The starting design is a 92-residue minibinder modelled against the small ribosomal subunit protein bS20 from a Chloroflexota bacterium. It meets the target with its third and fourth helices and the loop between them. All structures and binding effects described here come from calculation, not experiment.

Target sequence: MPAEKTLRSQKKRAINNKITRTYTRSRLKIASEAIESEANVKSAISALDRAVSKGIIHKNNAARKKSRLLKKFNQSINS

Starting binder sequence: PSELEKLLIKLKKAIKKGKNVDIKEVFKLASKAHKVLMKSGDKKYKKAAKLMSYLIQDIEDYIEDKYDYISFEDFYLNMVDIYKEIEEVVNQ

Co-folded model of the target and the binder:
């Protein structure tokens, strides 16, 4: 059934989007909690870039999060 | 005015309340507008629908995970940015 197949596809996409959003959020939280760790910051930026590439989050959303994260990181290593 | 136009006007008013924004009301209006946009065969409305889906997802993220590093201000500015882009796309 075309309508049923469309609903299943929409549900799978929603689940995968939530998985990607949850992963990205987790990496951002980890980086924020250990903001002096360049490795954690780079991991969070990579997660944001991948989420944009997958069409999961808007590029401006990612850009704002990256900017704030990098600002906090730079402040942590310069103070 | 069309159903979409009415929904977009209501959505704009709801978003412009700033700190007084009713996030659940914005979610409802965005969800209704998304359904209307998805029914269109016009490519600009499909682009607007994708942008609306980002707005809906960002609202869900904010409601579910208050402990994200994103402040309310960051969330609100992102919501405004997305809505402005939707208006630009729809008014092409």
């Amino acid at each position: 059934m075309p309508a049923e197949k469309t609903l299943r596809s929409q549900k799978k996409r929603a689940i995968n989007n939530k998985i990607t959003r949850t992963y990205t959020r987790s990496r951002l939280k980890i980086a924020s909690e250990a903001i002096e760790s360049e490795a954690n910051v780079k991991s969070a930026i990579s997660a944001l870039d991948r989420a944009v590439s997958k069409g999961i989050i808007h590029k401006n959303n990612a850009a704002r999060k990256k900017s704030r994260l990098l600002k906090k990181f730079n402040q942590s290593i310069n103070s | 005015p069309s159903e979409l136009e009415k929904l977009l006007i209501k959505l704009k008013k709801a978003i412009k309340k700033g700190k007084n924004v009713d996030i659940k009301e914005v979610f409802k209006l965005a969800s209704k507008a998304h359904k209307v946009l998805m029914k269109s065969g016009d490519k600009k409305y499909k682009k607007a629908a994708k942008l609306m889906s980002y707005l809906i997802q960002d609202i869900e993220d904010y409601i579910e995970d208050k402990y994200d590093y994103i402040s309310f201000e960051d969330f609100y500015l992102n919501m405004v940015d997305i809505y402005k882009e939707i208006e630009e796309v729809v008014n092409q």

The binder's Tyr54 rests on a target loop formed by Gly55, Ile56, Ile57 and His58. Around it, binder aspartates pair with the target's Arg21, Arg25, Arg64 and Arg68. Each variant is built from, and compared with, the best design so far, called the reference.

The first variant combines p.Ser53Glu, p.Tyr67Asp and p.Ile70Asp. Ser53 in helix 3 and Tyr67 in the loop have no steady target contact, while Ile70 lies against target Lys65. As far as binding goes, the combination is predicted to be beneficial, and it becomes the reference. Asp70 forms a salt bridge with target Lys72, and Glu53 and Asp67 graze target Asn17 and Arg25, respectively. Added negative charge probably suits this basic surface, although no single mutation can be credited.

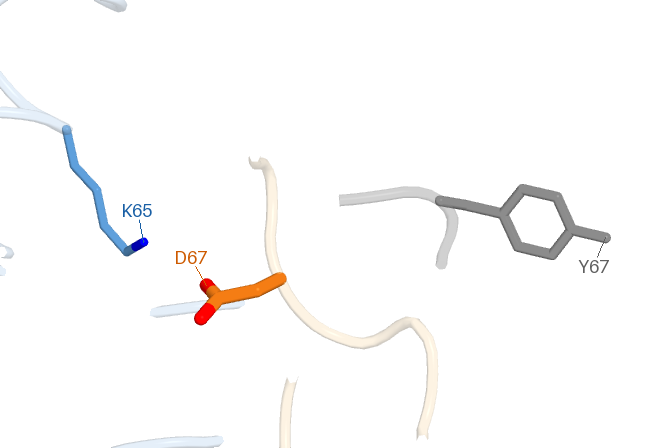
The p.Tyr67Asp site near target Lys65, with the old binder laid onto the new pose; in close-ups the old side chain is gray, the new one orange and target residues blue. In every panel, a dashed line is a polar contact in that particular model; the text counts only contacts that most of the models share.

The next variant carries p.Lys66Gln, p.Asp81Thr and p.Glu85Lys. Lys66 makes no lasting contact, whereas in helix 4 Asp81 engages target Asn60 and Arg64, and Glu85 hydrogen-bonds to target His58. The mutations yield a binder predicted to grip less firmly than the reference. None of the new residues holds the target, and the pose shifts, making some new polar contacts but drawing Tyr54 off target Gly55 and Ile56. Removing the helix 4 acids plausibly loosens that side of the interface.

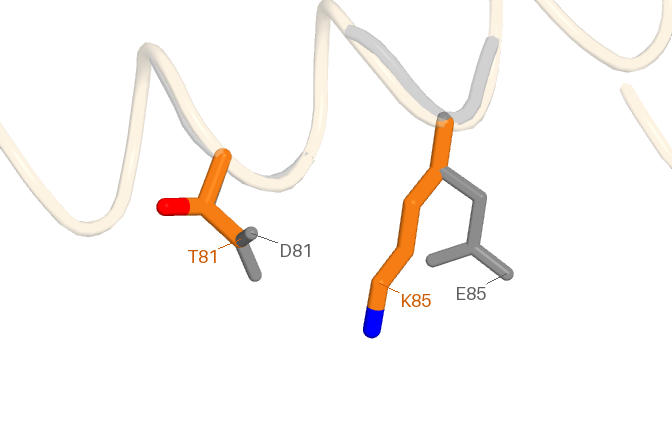
The p.Asp81Thr and p.Glu85Lys sites, with the old binder laid onto the new pose.

Another variant joins p.Lys66Trp, at a position free of steady contacts, with p.Asp70Gln and p.Asp74Trp, whose original aspartates pair with target Lys72 and Arg68. The predicted result is a large setback. The binder can no longer be placed reliably on the target. Lost charge pairing and the bulk of the tryptophans are both possible causes.

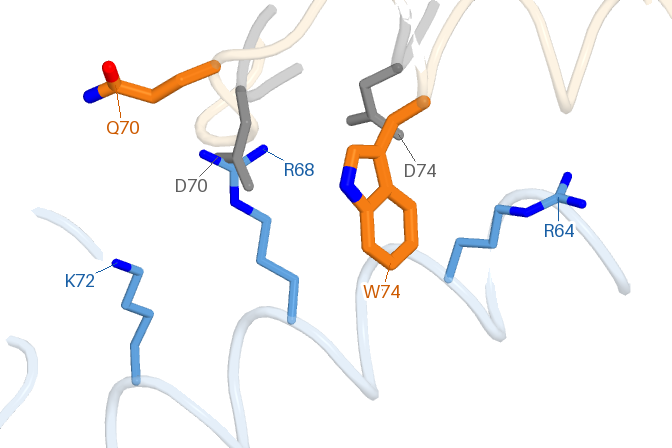
The p.Asp70Gln and p.Asp74Trp sites with target Arg64, Arg68 and Lys72.

The mutation p.Gln57Leu replaces a helix 3 residue that leans on target Arg21. The binder is now expected to bind more readily, and this variant becomes the reference. Leu57 keeps the contact, while the binder's Glu64 and Asp65 gain salt bridges to target Arg25 and Lys29. Leucine likely makes a better partner for the hydrocarbon stem of the arginine, and it also favors a helix.

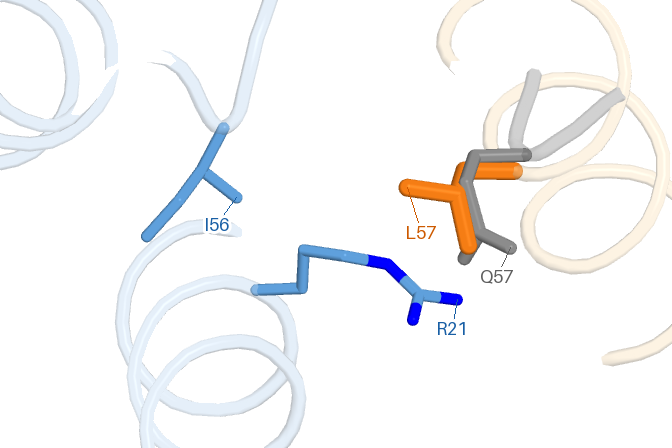
The p.Gln57Leu site with target Arg21 and Ile56.

Nearby, p.Leu55Arg alters a helix 3 residue with no steady target contact. Predicted binding deteriorates sharply. No dependable pose emerges, and the interface contacts do not explain why. Leu55 may support the binder's own fold, which a charged side chain could disturb.

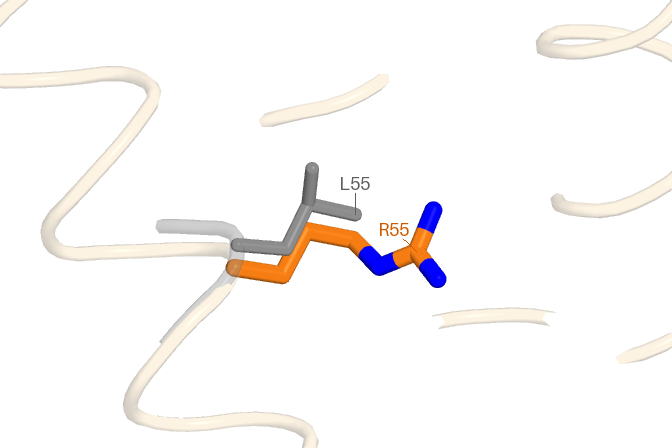
The p.Leu55Arg site on the binder.

The mutations p.Lys50Arg, p.Leu57Tyr and p.Asn78Ile are made together. Lys50 hydrogen-bonds to the backbone of target Gly55, Leu57 touches target Arg21, and Asn78 sits against target Asn61 and Arg64, hydrogen-bonding to the latter. Next to the reference, this variant is predicted to bind far worse. Its position on the target is uncertain. Crowding by tyrosine or the loss of the asparagine's polar group could contribute, but the effects cannot be separated.

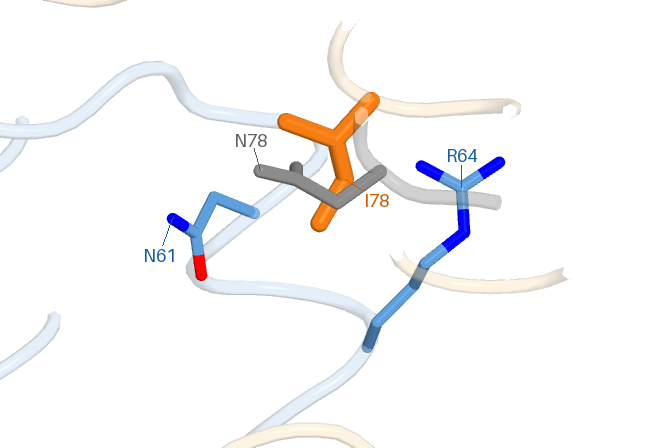
The p.Asn78Ile site with target Asn61 and Arg64.

With p.Leu51Glu, an acid replaces a helix 3 leucine that only brushes target His58. The mutation is computed to be strongly detrimental to binding. The complex has no well-defined arrangement, a larger effect than so light a contact would suggest. Leu51 may help seat helix 3 within the binder, so that even an acid, though complementary to the target's overall charge, is costly here.

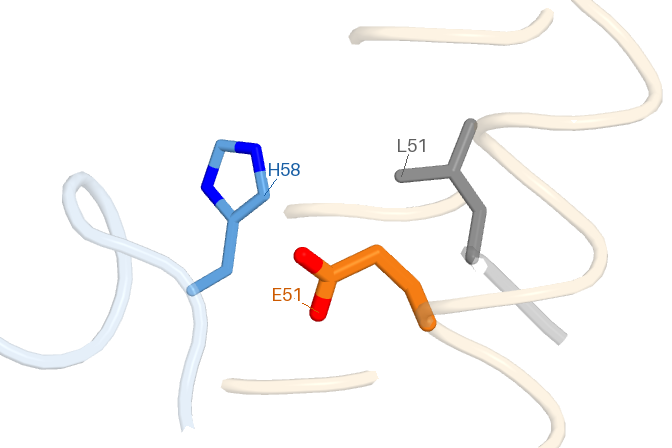
The p.Leu51Glu site with target His58.

The mutation p.Tyr54Glu changes the residue that covers the target loop from Gly55 to His58 and hydrogen-bonds to the Gly55 backbone. It yields a binder with a much weaker predicted grip. No trustworthy pose is found. A shorter, charged side chain is probably a poor cover for a patch made largely of backbone and isoleucines.

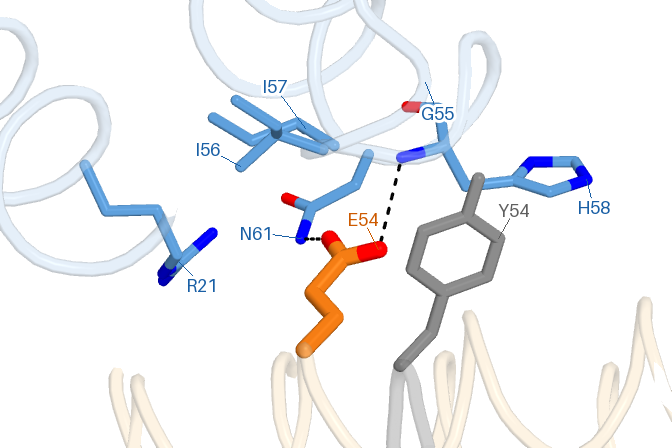
The p.Tyr54Glu site with target Arg21, Asn61 and Gly55 to His58.

The same loop-covering tyrosine is changed by p.Tyr54Arg, accompanied by p.Asp70Phe at the aspartate paired with target Lys72. In the calculation, this amounts to a major setback. The binder again lacks a convincing placement. Arginine brings positive charge toward a basic target and phenylalanine cannot form a salt bridge, so either may be responsible.

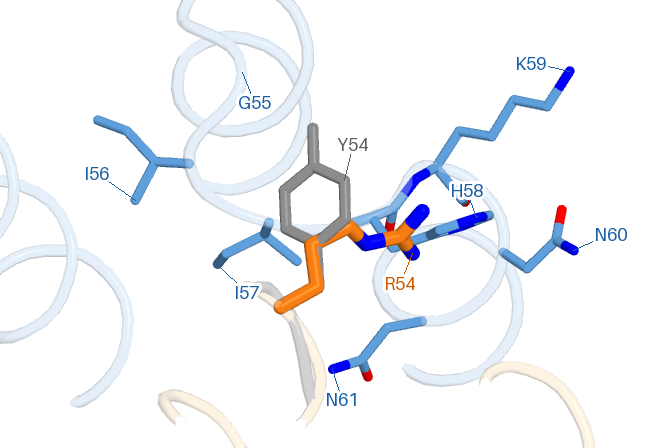
The p.Tyr54Arg site with target Gly55 to Asn61, the variant laid onto the earlier design's pose.

Along helix 3, p.Leu57Arg, p.Asp58Ala and p.Glu60Gln are combined. Leu57 touches target Arg21, Asp58 hydrogen-bonds to target Asn61, and Glu60 pairs with target Arg21. The binder is now predicted to bind far less readily. It adopts a different pose, in which Arg57 hydrogen-bonds to the backbone of target Gly55 but lies against the like charge of target Arg13. Ala58 and Gln60 make no steady contact. Making this face more positive probably undermines its fit to the arginines opposite.

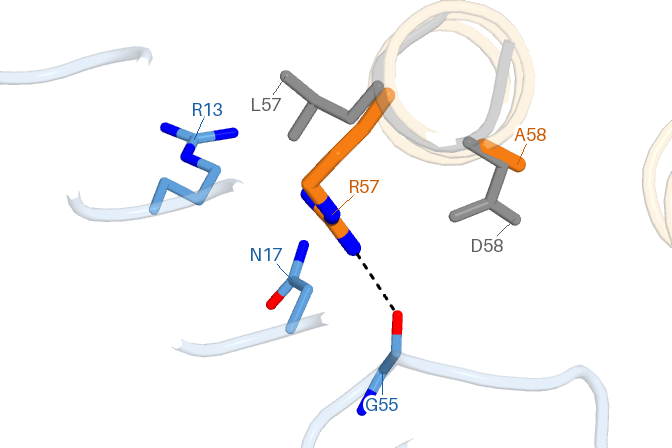
The p.Leu57Arg and p.Asp58Ala sites with target Arg13, Asn17 and Gly55, the old binder laid onto the new pose.

A further variant contains p.Val21Met, p.Tyr54Asn and p.Asn78Glu. Val21 is a loop residue with no steady target contact, Tyr54 covers the target loop, and Asn78 meets target Asn61 and Arg64. Modelled binding declines steeply. No pose can be assigned with confidence. Small, polar asparagine may leave the target loop poorly covered, although the accompanying mutations could share the blame.

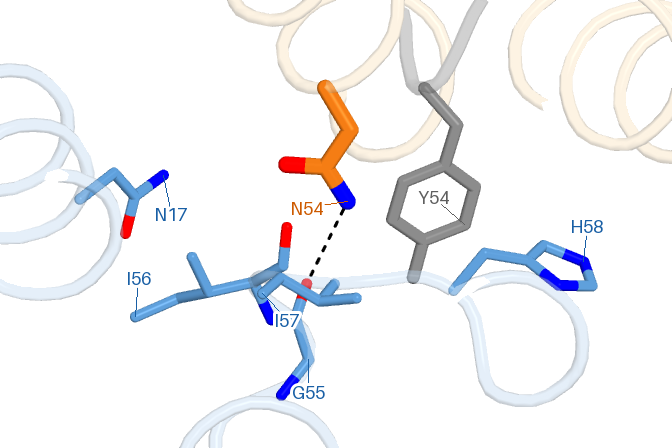
The p.Tyr54Asn site with target Asn17 and Gly55 to His58.

The mutation p.Asp65Glu lengthens a loop acid that forms a salt bridge with target Lys29. Compared with the reference, the variant is expected to bind worse. Glu65 pairs with target Arg25 instead, while the binder's Glu64 loses its bridge to that arginine and Asp68 loses its bridge to target Lys65. A new bridge from Glu53 to target Arg13 apparently does not compensate. The extra reach seems to disturb neighboring charge pairs.

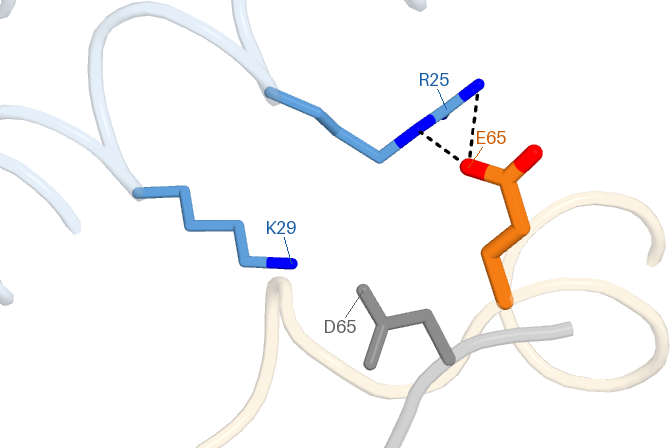
The p.Asp65Glu site with target Arg25 and Lys29.

The same lengthening occurs in p.Asp70Glu, at the loop residue paired with target Lys72. For binding, the mutation is predicted to be about neutral, and the reference keeps Asp70. Glu70 preserves the salt bridge and also rests against target Arg68. This position presumably has room for either acid.

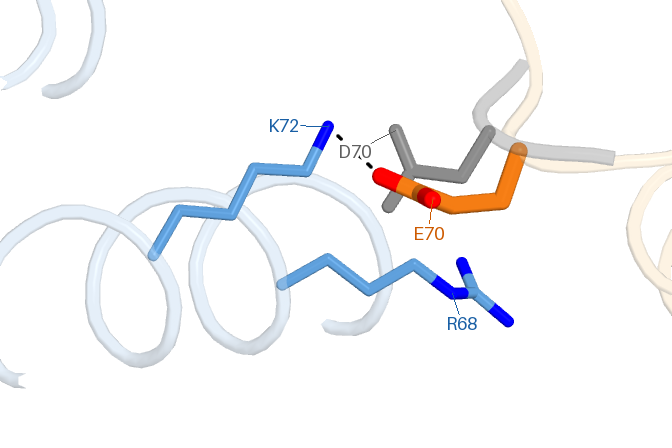
The p.Asp70Glu site with target Arg68 and Lys72.

The pair p.Leu57Asn and p.Asn78Asp alters the residue facing target Arg21 and the one facing target Asn61 and Arg64. The resulting binder has a weaker computed grip than the reference. Asn57 still touches the arginine, and Asp78 forms salt bridges with target Arg64 and Lys65, but the binder's Glu64, Asp65 and Asp68 lose bridges to target Arg25, Lys29 and Lys65. Some of those arrived with Leu57, so losing the leucine may outweigh the new pairings.

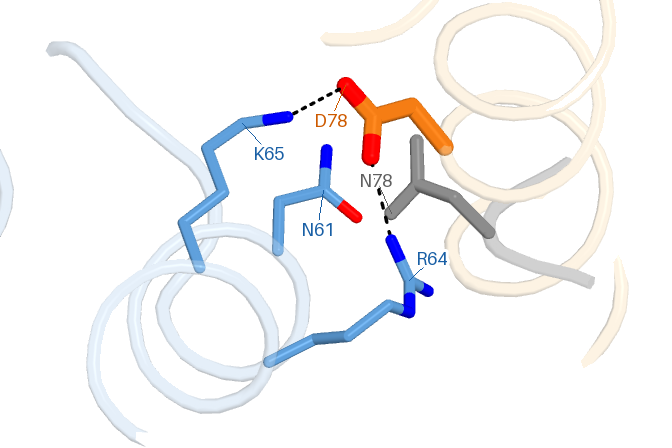
The p.Asn78Asp site with target Asn61, Arg64 and Lys65.

Next, p.Tyr54Met is combined with p.Glu85Asp. Tyr54 covers the target loop and hydrogen-bonds to its backbone, while Glu85 hydrogen-bonds to target His58. The predicted result is an improvement, and the variant becomes the reference. Met54 covers the same loop without the hydrogen bond, and Asp85 still holds the histidine. Elsewhere, the binder's Met38, Asp74 and Asp81 gain contacts with target Gln10, Arg64 and His58, respectively, while Lys50, Asp58 and Glu64 lose polar contacts. Flexible, nonpolar methionine may mold well to the loop, though the gain belongs to the pair.

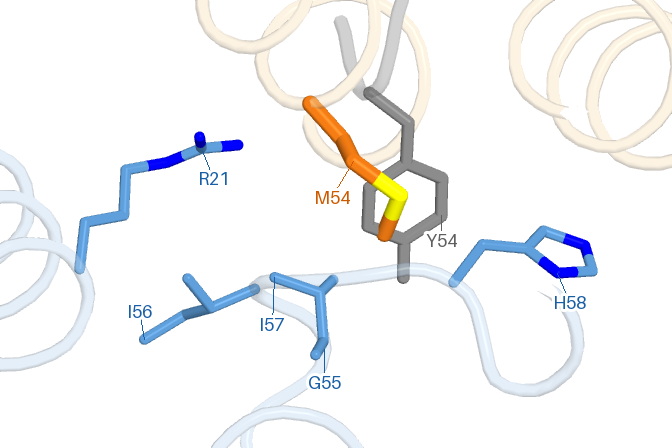
The p.Tyr54Met site with target Arg21 and Gly55 to His58.

The mutation p.Lys66Pro affects a loop residue that, in the current reference, lies against target Arg25 and hydrogen-bonds to it through its own backbone. The binder is now expected to bind much less readily. Pro66 has no steady contact, and the binder's Tyr69 loses its hydrogen bond to target Asn61, while Asp68 moves against target Arg25. Proline restricts the backbone and probably reshapes the loop.

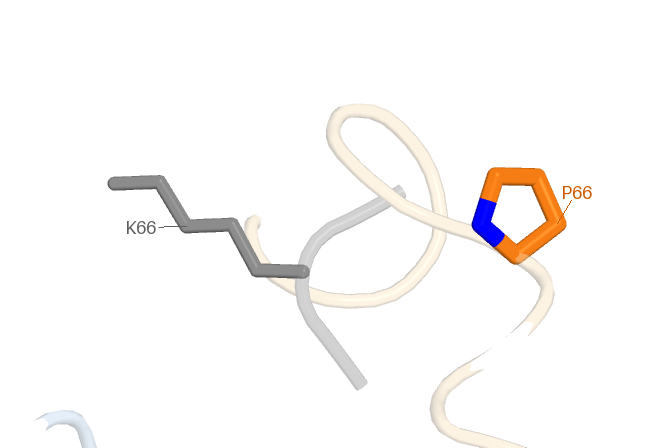
The p.Lys66Pro site, with the old binder laid onto the new pose.

Another variant brings together p.Met38Asn, p.Lys66Arg and p.Ile82Leu. Met38 in helix 2 touches target Gln10, Lys66 holds target Arg25, and Ile82 in helix 4 touches target His58. Predicted binding deteriorates markedly. Asn38 hydrogen-bonds to the glutamine and Leu82 stays on the histidine, but Arg66 lets go of the arginine, which again meets the binder's Asp68. The resemblance to the proline variant suggests a sensitive loop, without isolating the cause.

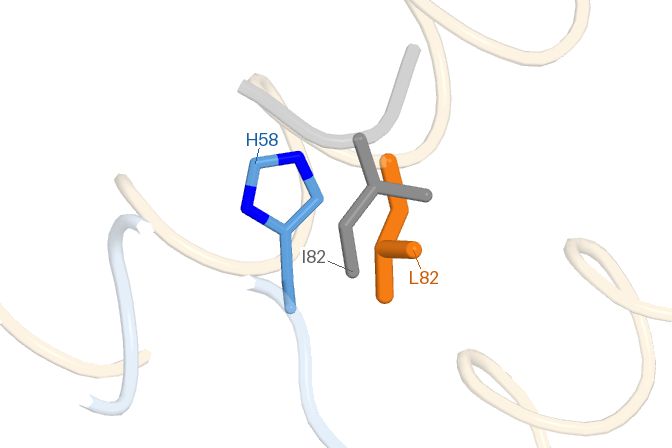
The p.Ile82Leu site with target His58.

The mutations p.Tyr69Phe and p.Asn78Glu both concern target Asn61, to which Tyr69 hydrogen-bonds and against which Asn78 rests. Next to the reference, this variant is computed to bind far worse. Phe69, lacking the hydroxyl, only skims target Arg25. Glu78 hydrogen-bonds to the asparagine, and the binder's Glu64 and Asp74 gain salt bridges to target Lys18 and Lys65. These gains leave the decline unexplained, although the hydroxyl may have anchored the loop.

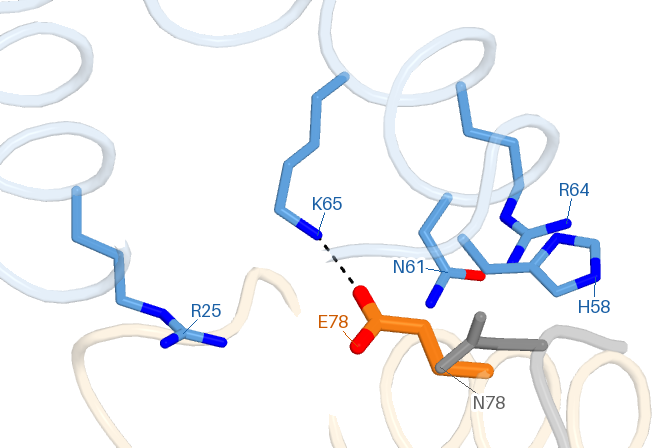
The p.Asn78Glu site with target Arg25, His58, Asn61, Arg64 and Lys65.

The best design overall therefore carries p.Ser53Glu, p.Tyr54Met, p.Gln57Leu, p.Tyr67Asp, p.Ile70Asp and p.Glu85Asp. It is predicted to bind far better than the starting design, and its interface is modelled with confidence.

Final binder sequence: PSELEKLLIKLKKAIKKGKNVDIKEVFKLASKAHKVLMKSGDKKYKKAAKLMEMLILDIEDYIEDKDDYDSFEDFYLNMVDIYKDIEEVVNQ

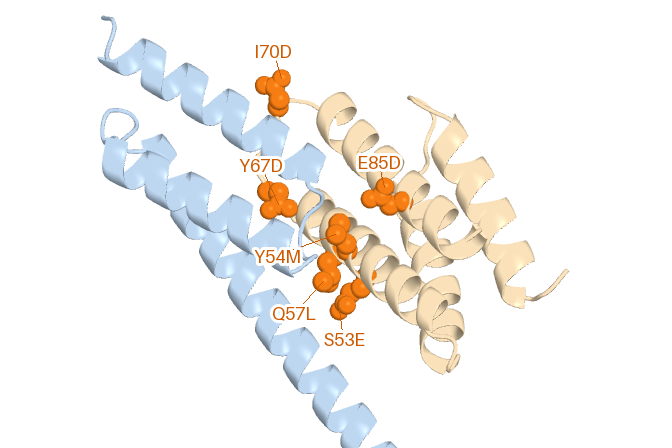
The whole final complex, with the target pale blue, the binder pale orange and side chains that differ from the start as orange spheres.

The predictions favor a binder with a nonpolar center surrounded by acids. At the center, position 54 needs a large, mostly nonpolar side chain, methionine or tyrosine, over the target loop from Gly55 to His58, and position 57 does best with leucine against target Arg21. Around them, Glu53 meets target Arg13, Asp58 and Asp61 meet target Arg21, and Asp61 and Asp67 meet target Arg25. Asp74 and Asp81 serve target Arg64, with Asp74 also reaching target Arg68, and Ile82 and Asp85 hold target His58. Position 70 accepts either acid, whereas position 65 prefers aspartate. Lys66, Tyr69 and Asn78 are best retained, although the evidence for the latter two comes only from combined mutations.

The predictions argue against charged or small polar residues at position 54, charges in place of Leu51 or Leu55, proline at position 66, and combinations that strip acids from the interface or add positive charge to it. Extra salt bridges are not sufficient in themselves: they appear to help when the nonpolar center and the shape of the binder's loop are preserved.